Substitutions in an antibody Fv modelled against SecB

The target was the preprotein translocase subunit SecB from Halanaerobium. Its binding site lay almost entirely on β-strands and mixed charged and polar side chains with hydrophobic ones.

Target sequence: MSFINVARYPKINLINIDFNYLGLEDEEIGQKNIDLKIADEVIVKDYDENFVYLTFIRKVFFTPEIFYNILVELNVIFELNEDFADDLNMDNLEKEVEEDREILAPVLEKVSLLIGNITNIDDDLTIITPPFFQKDE

Starting Fv sequence: VH: EVQLVESGGGLVQPGGSLRLSCAASGFKLKDYIMNWVRQAPGKGLEWVGQIDKTVLYSTTHYAESVKGRFTISRDDSKNSLYLQMNSLKTEDTAVYYCARTGDFPGVRIYWGQGTTVTVSS VL: DIVMTQTPLSLSVTPGQPASISCKSSQSLLDINGNNSLNWVLQKPGQSPQRLIYEASKRDSGVPDRFSGSGSGTDFTLKISRVEAEDVGVYYCMQSYGLLTFGQGTKLEIK

The two are predicted to dock like this:
């Protein structure tokens, strides 16, 4: 069962970009493994007969906290397929969006391009984030 | 089901202070733009202020008539919105509503039932 | 500070007849996406406000189709094709282009 019509391109609006420079201590670099982490969040805000309105957030950061972190916030409107009134609710929409890679693919392509451009400003490592949902664990 | 319930209204003297609360249920308050709107007796609706949704920033904005006297805050652990009103004036007498809006036009607006503030000698 | 001006401020209508309320803004409400950030809100006697129309012309869920909104930029109109007794209350235009501001309100009465 699919509530969202993946044949229709979603409406995507950029709401917020936050980049926080954290810097670096020499002794921290030399003694620890540093892991890049990506944590995504989908917030279904509301729906009507035709559309679902949601906010997508991708955070990029390191553990231990070092270098920088990035938050990207997008508002997204998807078209709904017809005839699901009894099963349509906020929880089922959120679950479908998180689990079906086709739904967020166009959103994640734009987010990956944005983060790549931001991290490419320095002559350091450019980060290309994955094209699928990363639930924070 | 989305619900907003205001409380904390009452009678207070000019120059006094009062703190209004708005308890939210059925949604996470931090994810939405929250507003205070008031209505003086027999008058129209007047926007008082808002607090932004973002987890990194909870920027607040106020109507010029209340700036410097009113403060909006929220407590995510209690899923509650607050309006701290200081240096109250008789013209602050009104029913105060909390309202959930969003950064999408199509997201439904929810209003509480209102709480009455009377500023009188 | 976007000023919203409504006309008329009071309207008395025979049941079954149409009604029209005008709203003007002090600046354009047309956003970068081509949408007009104008809303129509109804407050029935003794009740909290409720939105009827968003983006100048779109009805909220559950709003009867006798309510219609039109206009763009600075001039907007709410029309009720056939007024019913339940439509009594005060109608506000409200802009959401910037920080919210309301018109003065239009009181609708049945005569």
């Amino acid at each position: 069962m699919s509530f969202i019509n993946v044949a229709r391109y979603p409406k995507i609006n950029l709401i917020n970009i936050d980049f926080n420079y954290l810097g670096l201590e020499d002794e921290e670099i030399g003694q620890k493994n540093i892991d890049l982490k990506i944590a995504d969040e989908v917030i279904v805000k509301d729906y009507d007969e035709n559309f679902v309105y949601l906010t997508f957030i991708r955070k990029v950061f390191f553990t231990p906290e070092i270098f920088y972190n990035i938050l990207v916030e997008l508002n997204v409107i998807f078209e709904l397929n017809e005839d699901f009134a009894d099963d349509l609710n906020m929880d089922n929409l959120e679950k479908e969006v998180e689990e079906d890679r086709e739904i967020l693919a166009p959103v994640l392509e734009k987010v990956s391009l944005l983060i790549g451009n931001i991290t490419n400003i320095d002559d350091d490592l450019t980060i290309i984030t994955p094209p699928f949902f990363q639930k924070d664990e | 089901e989305v619900q907003l319930v205001e409380s904390g209204g009452g009678l207070v003297q000019p120059g006094g202070s009062l703190r209004l609360s708005c308890a939210a249920s059925g949604f996470k308050l931090k994810d939405y733009i929250m507003n205070w709107v008031r209505q003086a007796p027999g008058k129209g609706l007047e926007w008082v202020g808002q607090i932004d949704k973002t987890v990194l920033y909870s920027t607040t904005h106020y109507a010029e008539s209340v700036k410097g006297r009113f403060t909006i805050s929220r407590d995510d652990s209690k899923n509650s919105l607050y309006l701290q009103m200081n240096s109250l004036k008789t013209e602050d007498t009104a029913v105060y509503y909390c309202a959930r809006t969003g950064d999408f036009p199509g997201v439904r607006i929810y209003w509480g039932q209102g709480t009455t503030v009377t500023v009188s000698s | 500070d976007i000023v919203m001006t409504q006309t008329p401020l009071s309207l008395s209508v025979t049941p079954g007849q149409p009604a029209s309320i005008s709203c003007k803004s002090s600046q354009s409400l047309l956003d970068i996406n081509g949408n007009n950030s104008l809303n129509w809100v109804l407050q029935k006697p003794g009740q909290s406000p409720q939105r009827l129309i968003y983006e100048a012309s779109k009805r909220d869920s559950g709003v009867p189709d006798r309510f219609s909104g039109s206009g763009s930029g600075t001039d907007f109109t709410l029309k009720i094709s056939r007024v019913e007794a339940e439509d009594v209350g005060v109608y506000y235009c409200m802009q959401s282009y910037g920080l919210l501001t309301f018109g003065q309100g239009t009181k609708l009465e049945i005569k």

Every structure and binding outcome described here came from computation, and none from experiment. Residues are numbered sequentially along each chain, not by an antibody scheme, and those marked heavy or light belong to the binder.

In the starting model, CDR-H1 lay against target Ile43 and Lys45, and CDR-H2 reached target Asp18, Leu71 and Glu73. CDR-H3 covered target Lys45, Asp46, Tyr53, Leu54 and the stretch from Asn75 to Ile77. Each step was made on the best design so far, called the template, and was compared with it.

1. Against the target, the heavy Tyr57→Pro form was predicted to perform on a par with the template. In CDR-H2, the tyrosine had rested against target Asp18 and hydrogen-bonded to it, whereas proline made no lasting contact. The Asp18 interaction therefore seemed to contribute little in this design. The template was unchanged.

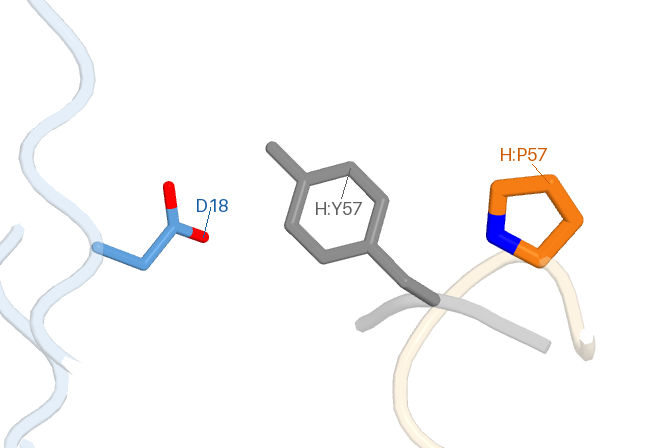
Heavy Tyr57→Pro is shown with target Asp18, with the old side chain in gray, the new one in orange and the target in blue. Each close-up shows one of several predicted models, with close polar atoms joined by dashes; a bond that most other predictions lack is treated as absent in the text.

2. Heavy Phe104→Met/Val107→Asn, when placed in the template, shifted predicted binding very unfavorably. Both positions lay in CDR-H3. The phenylalanine had nestled among target Lys45, Tyr53, Leu54, Asn75, Val76 and Ile77, while the valine had leaned on target Asp46 and Tyr53. The variant could not be placed reliably on the target and was discarded. Lost nonpolar packing was a plausible cause, although this step did not separate the two substitutions.

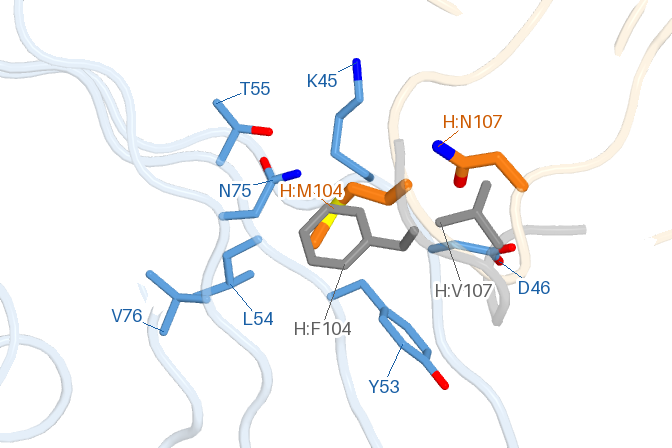
Heavy Phe104→Met/Val107→Asn is shown with target Lys45, Asp46, Tyr53, Leu54 and Asn75.

3. Heavy Val55→Thr/Val107→Tyr made predicted binding much weaker. Heavy Val55, in CDR-H2, had packed against target Leu71, and heavy Val107 against target Asp46 and Tyr53. Threonine put a hydroxyl at a hydrophobic contact, and tyrosine demanded far more room than valine. Either could have disturbed the fit, but no dependable bound structure emerged to show which. Neither was kept.

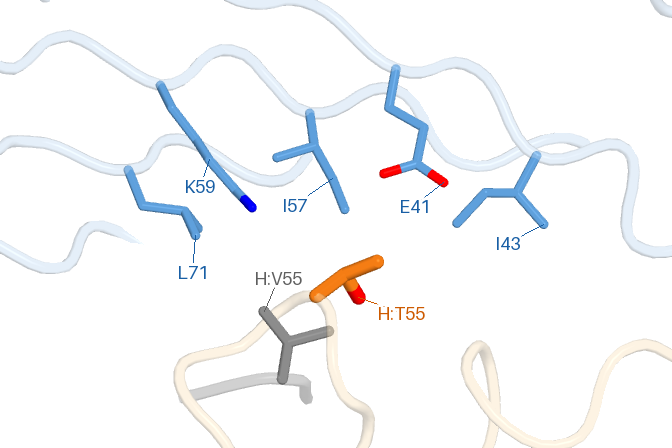
Heavy Val55→Thr is shown with target Glu41, Ile43, Ile57, Lys59 and Leu71.

4. The heavy Tyr32→Arg/Lys53→Val variant was predicted to bind the target far worse. Heavy Tyr32, in CDR-H1, had lain against target Lys45 and hydrogen-bonded to its backbone. Heavy Lys53, in CDR-H2, had formed a salt bridge with target Glu73. Arginine may have been repelled by the target lysine, and valine could not pair with a carboxylate. The variant's placement was too uncertain to confirm either idea, and the template stood.

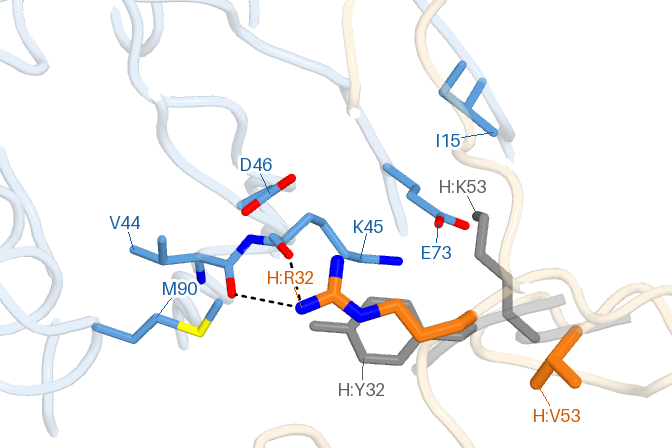
Heavy Tyr32→Arg/Lys53→Val is shown with target Val44, Lys45, Asp46 and Glu73.

5. When the binder carried heavy Phe104→Tyr, its predicted affinity fell steeply. The broad contact of the phenylalanine, spanning target Tyr53, Leu54 and Asn75 to Ile77, gave way to a complex with no well-defined arrangement. Since tyrosine added only a hydroxyl, the site appeared to tolerate extra length or polarity poorly at the tip of the ring. Phenylalanine was retained.

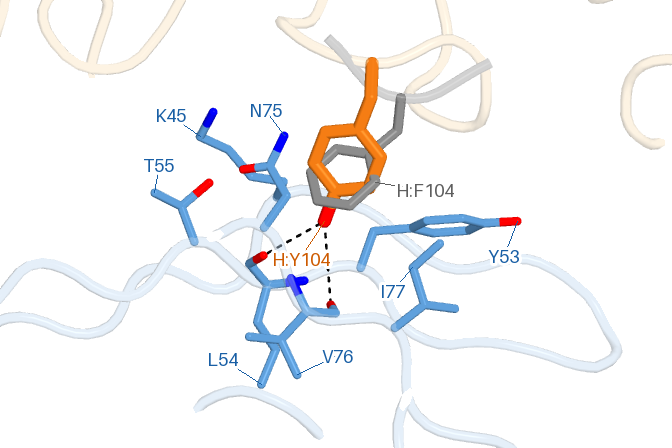
Heavy Phe104→Tyr is shown with target Lys45, Tyr53, Leu54, Asn75 and Ile77.

6. Heavy Phe104→Gly was expected to lower affinity greatly. Glycine left no side chain to cover the strands around target Tyr53 and Asn75, and no convincing binding mode was found. The loss of packing, perhaps together with a more flexible loop, was the likely cause. The substitution was rejected.

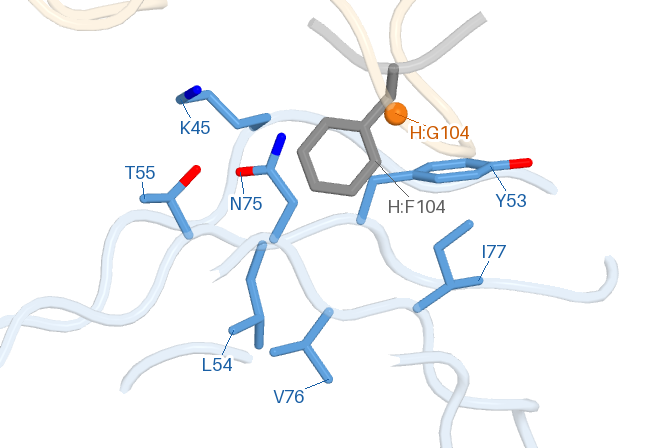
Heavy Phe104→Gly, laid onto the earlier design's pose, is shown with target Lys45, Tyr53, Leu54, Asn75 and Ile77.

7. Against the target, the heavy Asp31→Ser form performed far worse than the template in the prediction. This CDR-H1 aspartate had touched target Ile43 and made a backbone hydrogen bond to target Lys45, while sitting near the like charge of target Glu41. Serine removed that charge and could in principle have kept the backbone bond, yet the variant found no reliable position. The contacts did not explain so large a loss, and aspartate stayed.

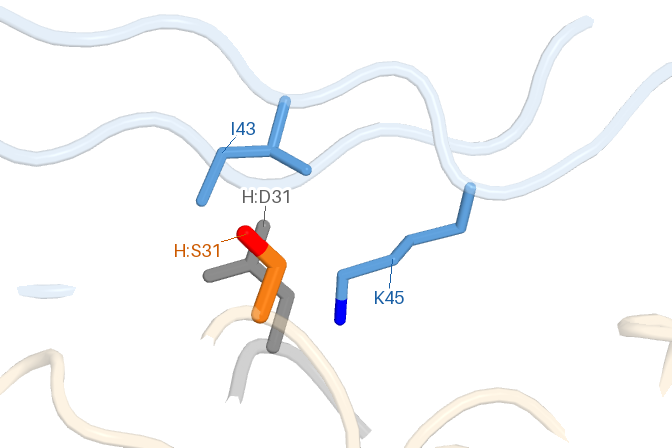
Heavy Asp31→Ser is shown with target Ile43 and Lys45.

8. Heavy Lys53→Leu/light Asn33→Phe, when placed in the template, shifted predicted binding unfavorably. Leucine gave up the salt bridge to target Glu73 and only grazed that residue and target Lys45. In CDR-L1, the asparagine had brushed target Lys11 and Asn13, while phenylalanine found no regular partner. Heavy Tyr57 also lost its hold on target Asp18. Given step 1, the missing salt bridge seemed the likelier cause, but neither substitution was isolated. Both were dropped.

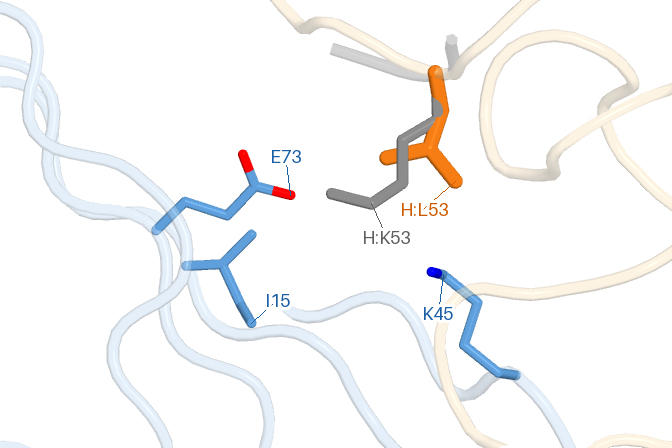
Heavy Lys53→Leu is shown with target Ile15, Lys45 and Glu73.

9. Heavy Gly106→Pro made predicted binding stronger. The CDR-H3 glycine had scarcely reached target Asp46 and Tyr53, whereas proline settled against target Tyr53. Proline rings pack well on aromatic side chains and restrict the backbone, so both added contact and a steadier loop may have helped. Elsewhere, heavy Val55 gained a backbone hydrogen bond to target Lys59, heavy Asp103 exchanged its hydrogen bond to target Asn75 for a backbone one, and heavy Tyr57 left target Asp18. This variant became the template.

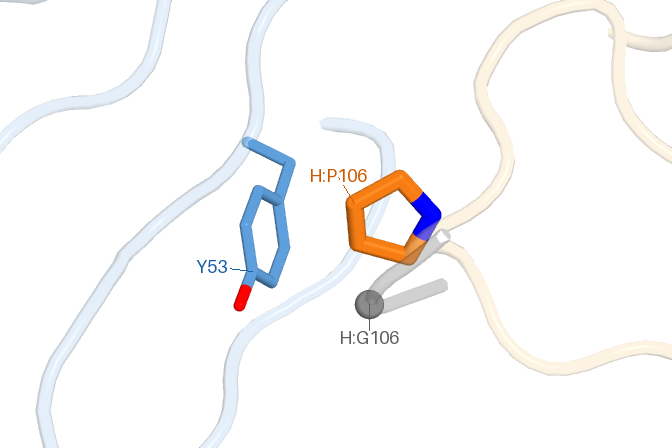
Heavy Gly106→Pro is shown with target Tyr53.

10. The heavy Tyr57→Trp/Arg108→Tyr variant was predicted to bind far worse than the new template. Heavy Tyr57 had only skimmed target Lys59 and Leu71, but heavy Arg108, in CDR-H3, had held target Asp46 through a salt bridge and a backbone hydrogen bond. No trustworthy complex resulted. Loss of the charge pair was a reasonable explanation, though crowding by tryptophan could not be excluded. The pair was set aside.

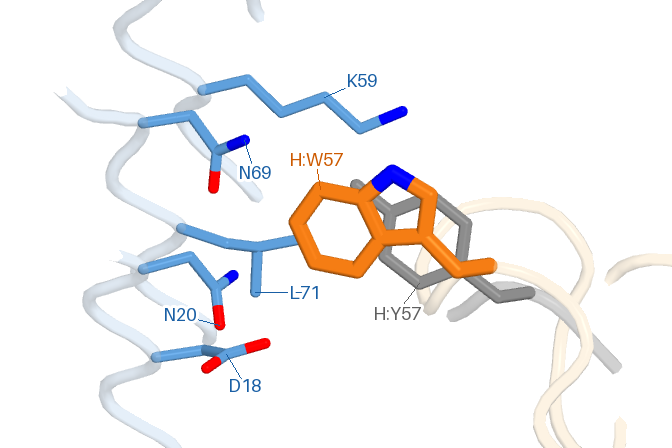
Heavy Tyr57→Trp is shown with target Asp18, Asn20, Lys59, Asn69 and Leu71.

11. When the binder carried heavy Asp103→Asn/Phe104→Ser, its predicted affinity fell sharply. The aspartate had made a salt bridge with target Lys45 and a backbone hydrogen bond to target Asn75, despite lying near the negative target Glu73. Asparagine removed its charge, serine removed the neighboring ring, and the binding geometry became uncertain. Earlier steps suggested that losing the ring could have been enough, so the role of the charge remained open. Neither substitution was carried forward.

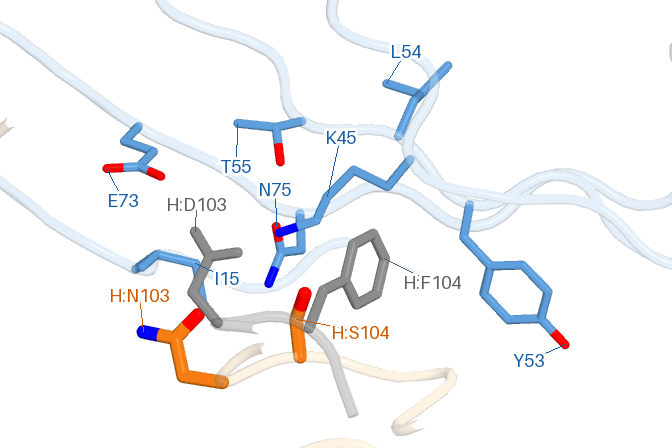
Heavy Asp103→Asn/Phe104→Ser is shown with target Lys45, Tyr53, Leu54, Glu73 and Asn75.

12. Heavy Phe104→Met was expected to lower affinity for the target. Methionine still lay against target Lys45, Tyr53 and Asn75, but lost the packing that phenylalanine had made with target Leu54 and Ile77. A flexible hydrophobic chain apparently replaced only part of a broad, flat ring. The template kept phenylalanine.

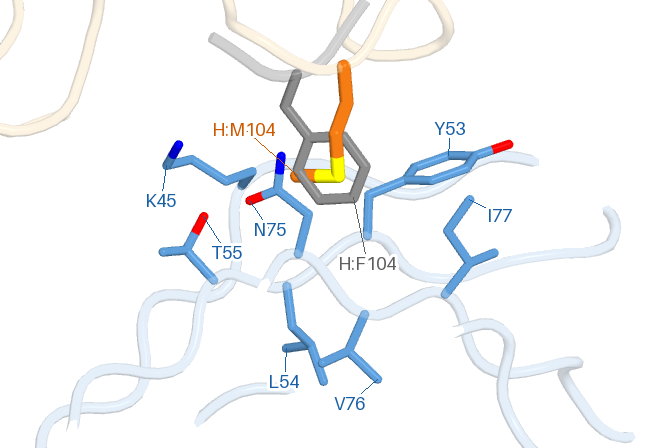
Heavy Phe104→Met is shown with target Lys45, Tyr53, Leu54, Asn75 and Ile77.

13. Against the target, the heavy Tyr57→Lys form was computed to perform about as well as the template. Glancing contact with target Lys59 and Leu71 was replaced by equally faint contact with target Asn20. Heavy Val55 lost its backbone bond to target Lys59, and heavy Leu56 its packing on target Leu71, without evident cost. A flexible lysine presumably fitted at this loosely engaged position, but it offered no gain and was not adopted.

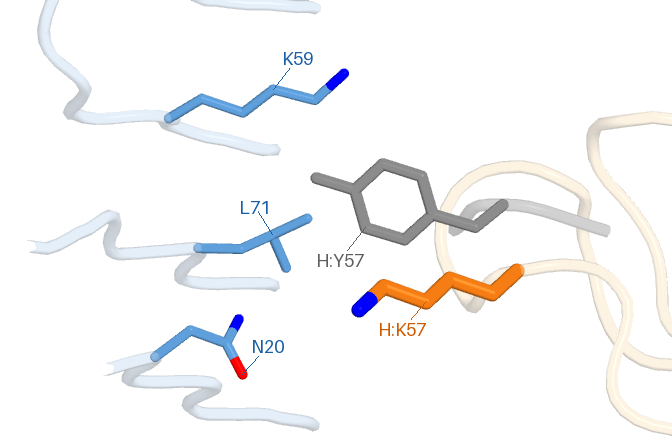
Heavy Tyr57→Lys is shown with target Asn20, Lys59 and Leu71.

14. Heavy Phe104→Tyr, when placed in the template containing heavy Pro106, shifted predicted binding unfavorably. The ring stayed against target Tyr53, Leu54 and Asn75, and tyrosine added a hydrogen bond to the Leu54 backbone. Heavy Val55 also gained packing on target Lys59. However, the ring lost contact with target Lys45 and Ile77, and heavy Asp103 lost its backbone bond to target Asn75. The new hydrogen bond apparently did not repay the altered fit. The penalty was milder than in step 5, perhaps because proline steadied the loop, but tyrosine was again rejected.

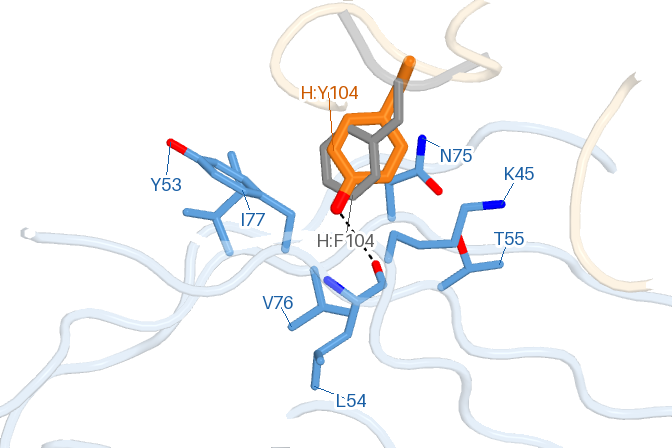
Heavy Phe104→Tyr is shown with target Lys45, Tyr53, Leu54, Asn75 and Ile77.

15. Heavy Tyr57→Val made predicted binding weaker. The tyrosine's marginal contacts with target Lys59 and Leu71 disappeared. Nearby, heavy Val55 gained packing on target Leu71 but lost both its packing on target Ile57 and its backbone bond to target Lys59. Because proline and lysine had been tolerated at heavy position 57, the cost may have come from β-branched valine shifting CDR-H2 more than from losing the ring. The template was unchanged.

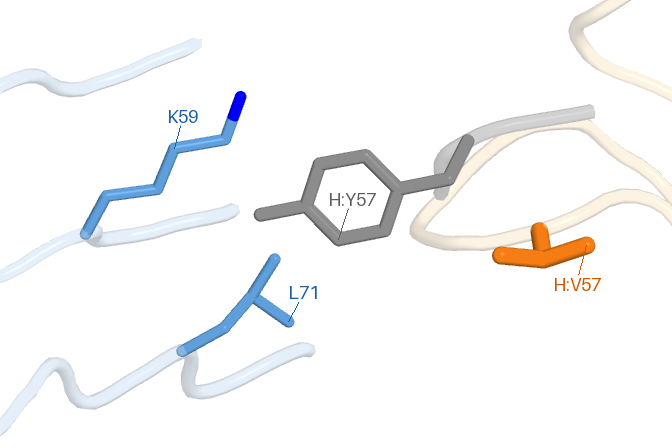
Heavy Tyr57→Val is shown with target Lys59 and Leu71.

16. The heavy Leu56→Arg/light Asn33→Tyr variant was predicted to bind the target better. In CDR-H2, leucine's contact with target Leu71 gave way to a salt bridge between arginine and target Glu73. In CDR-L1, asparagine had rested on target Asn13, whereas tyrosine hydrogen-bonded to the backbone of target Leu14. Heavy Val55 took up packing on target Leu71 while losing its backbone bond to target Lys59, and heavy Tyr57 regained its packing and hydrogen bond with target Asp18. Both longer side chains thus reached polar partners, although neither could be credited alone. Both were kept.

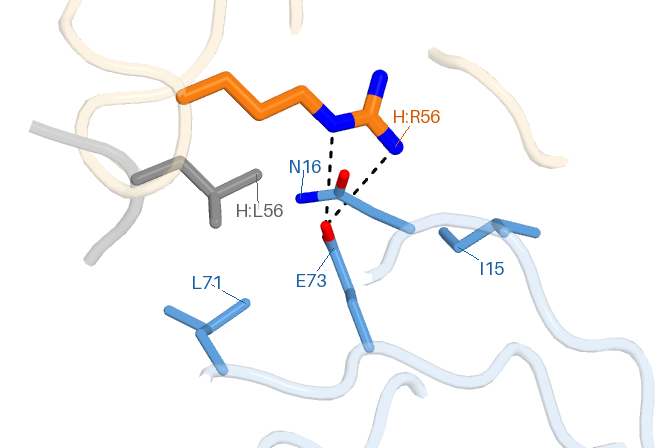
Heavy Leu56→Arg is shown with target Ile15, Asn16, Leu71 and Glu73.

The best design overall carried heavy Leu56→Arg/Gly106→Pro and light Asn33→Tyr. It was predicted to bind far better than the starting Fv, and its interface was modelled with confidence.

Final Fv sequence: VH: EVQLVESGGGLVQPGGSLRLSCAASGFKLKDYIMNWVRQAPGKGLEWVGQIDKTVRYSTTHYAESVKGRFTISRDDSKNSLYLQMNSLKTEDTAVYYCARTGDFPPVRIYWGQGTTVTVSS VL: DIVMTQTPLSLSVTPGQPASISCKSSQSLLDIYGNNSLNWVLQKPGQSPQRLIYEASKRDSGVPDRFSGSGSGTDFTLKISRVEAEDVGVYYCMQSYGLLTFGQGTKLEIK

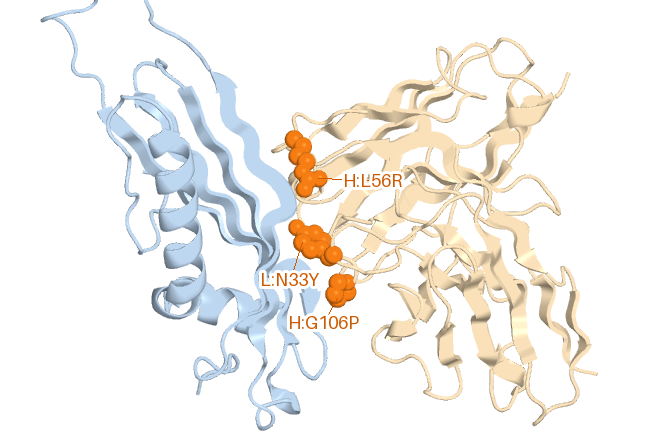
The whole final complex is shown with the target in pale blue, the binder in pale orange and the side chains that differ from the start as orange spheres.

The predictions favored a binder anchored by CDR-H3. Heavy position 104 called for phenylalanine against target Tyr53, Leu54, Asn75 and Ile77, and position 106 for proline against target Tyr53. In CDR-H1, aspartate was strongly preferred to serine at heavy position 31.

Paired substitutions gave less certain support to positive side chains facing the target's carboxylates: heavy Lys53 and Arg56 at target Glu73, and heavy Arg108 at target Asp46. With the same caution, the predictions favored compact valines at heavy positions 55 and 107, and tyrosines that reached the target backbone at heavy position 32 and light position 33. Heavy position 57 was more permissive, accepting proline or lysine in the templates tested, though not valine.

The changes to avoid, by these predictions, were a smaller, more flexible or hydroxyl-bearing replacement for heavy Phe104, the removal of heavy Asp31 merely because a like charge lay nearby, and probably any loss of the salt bridges to target Asp46 and Glu73.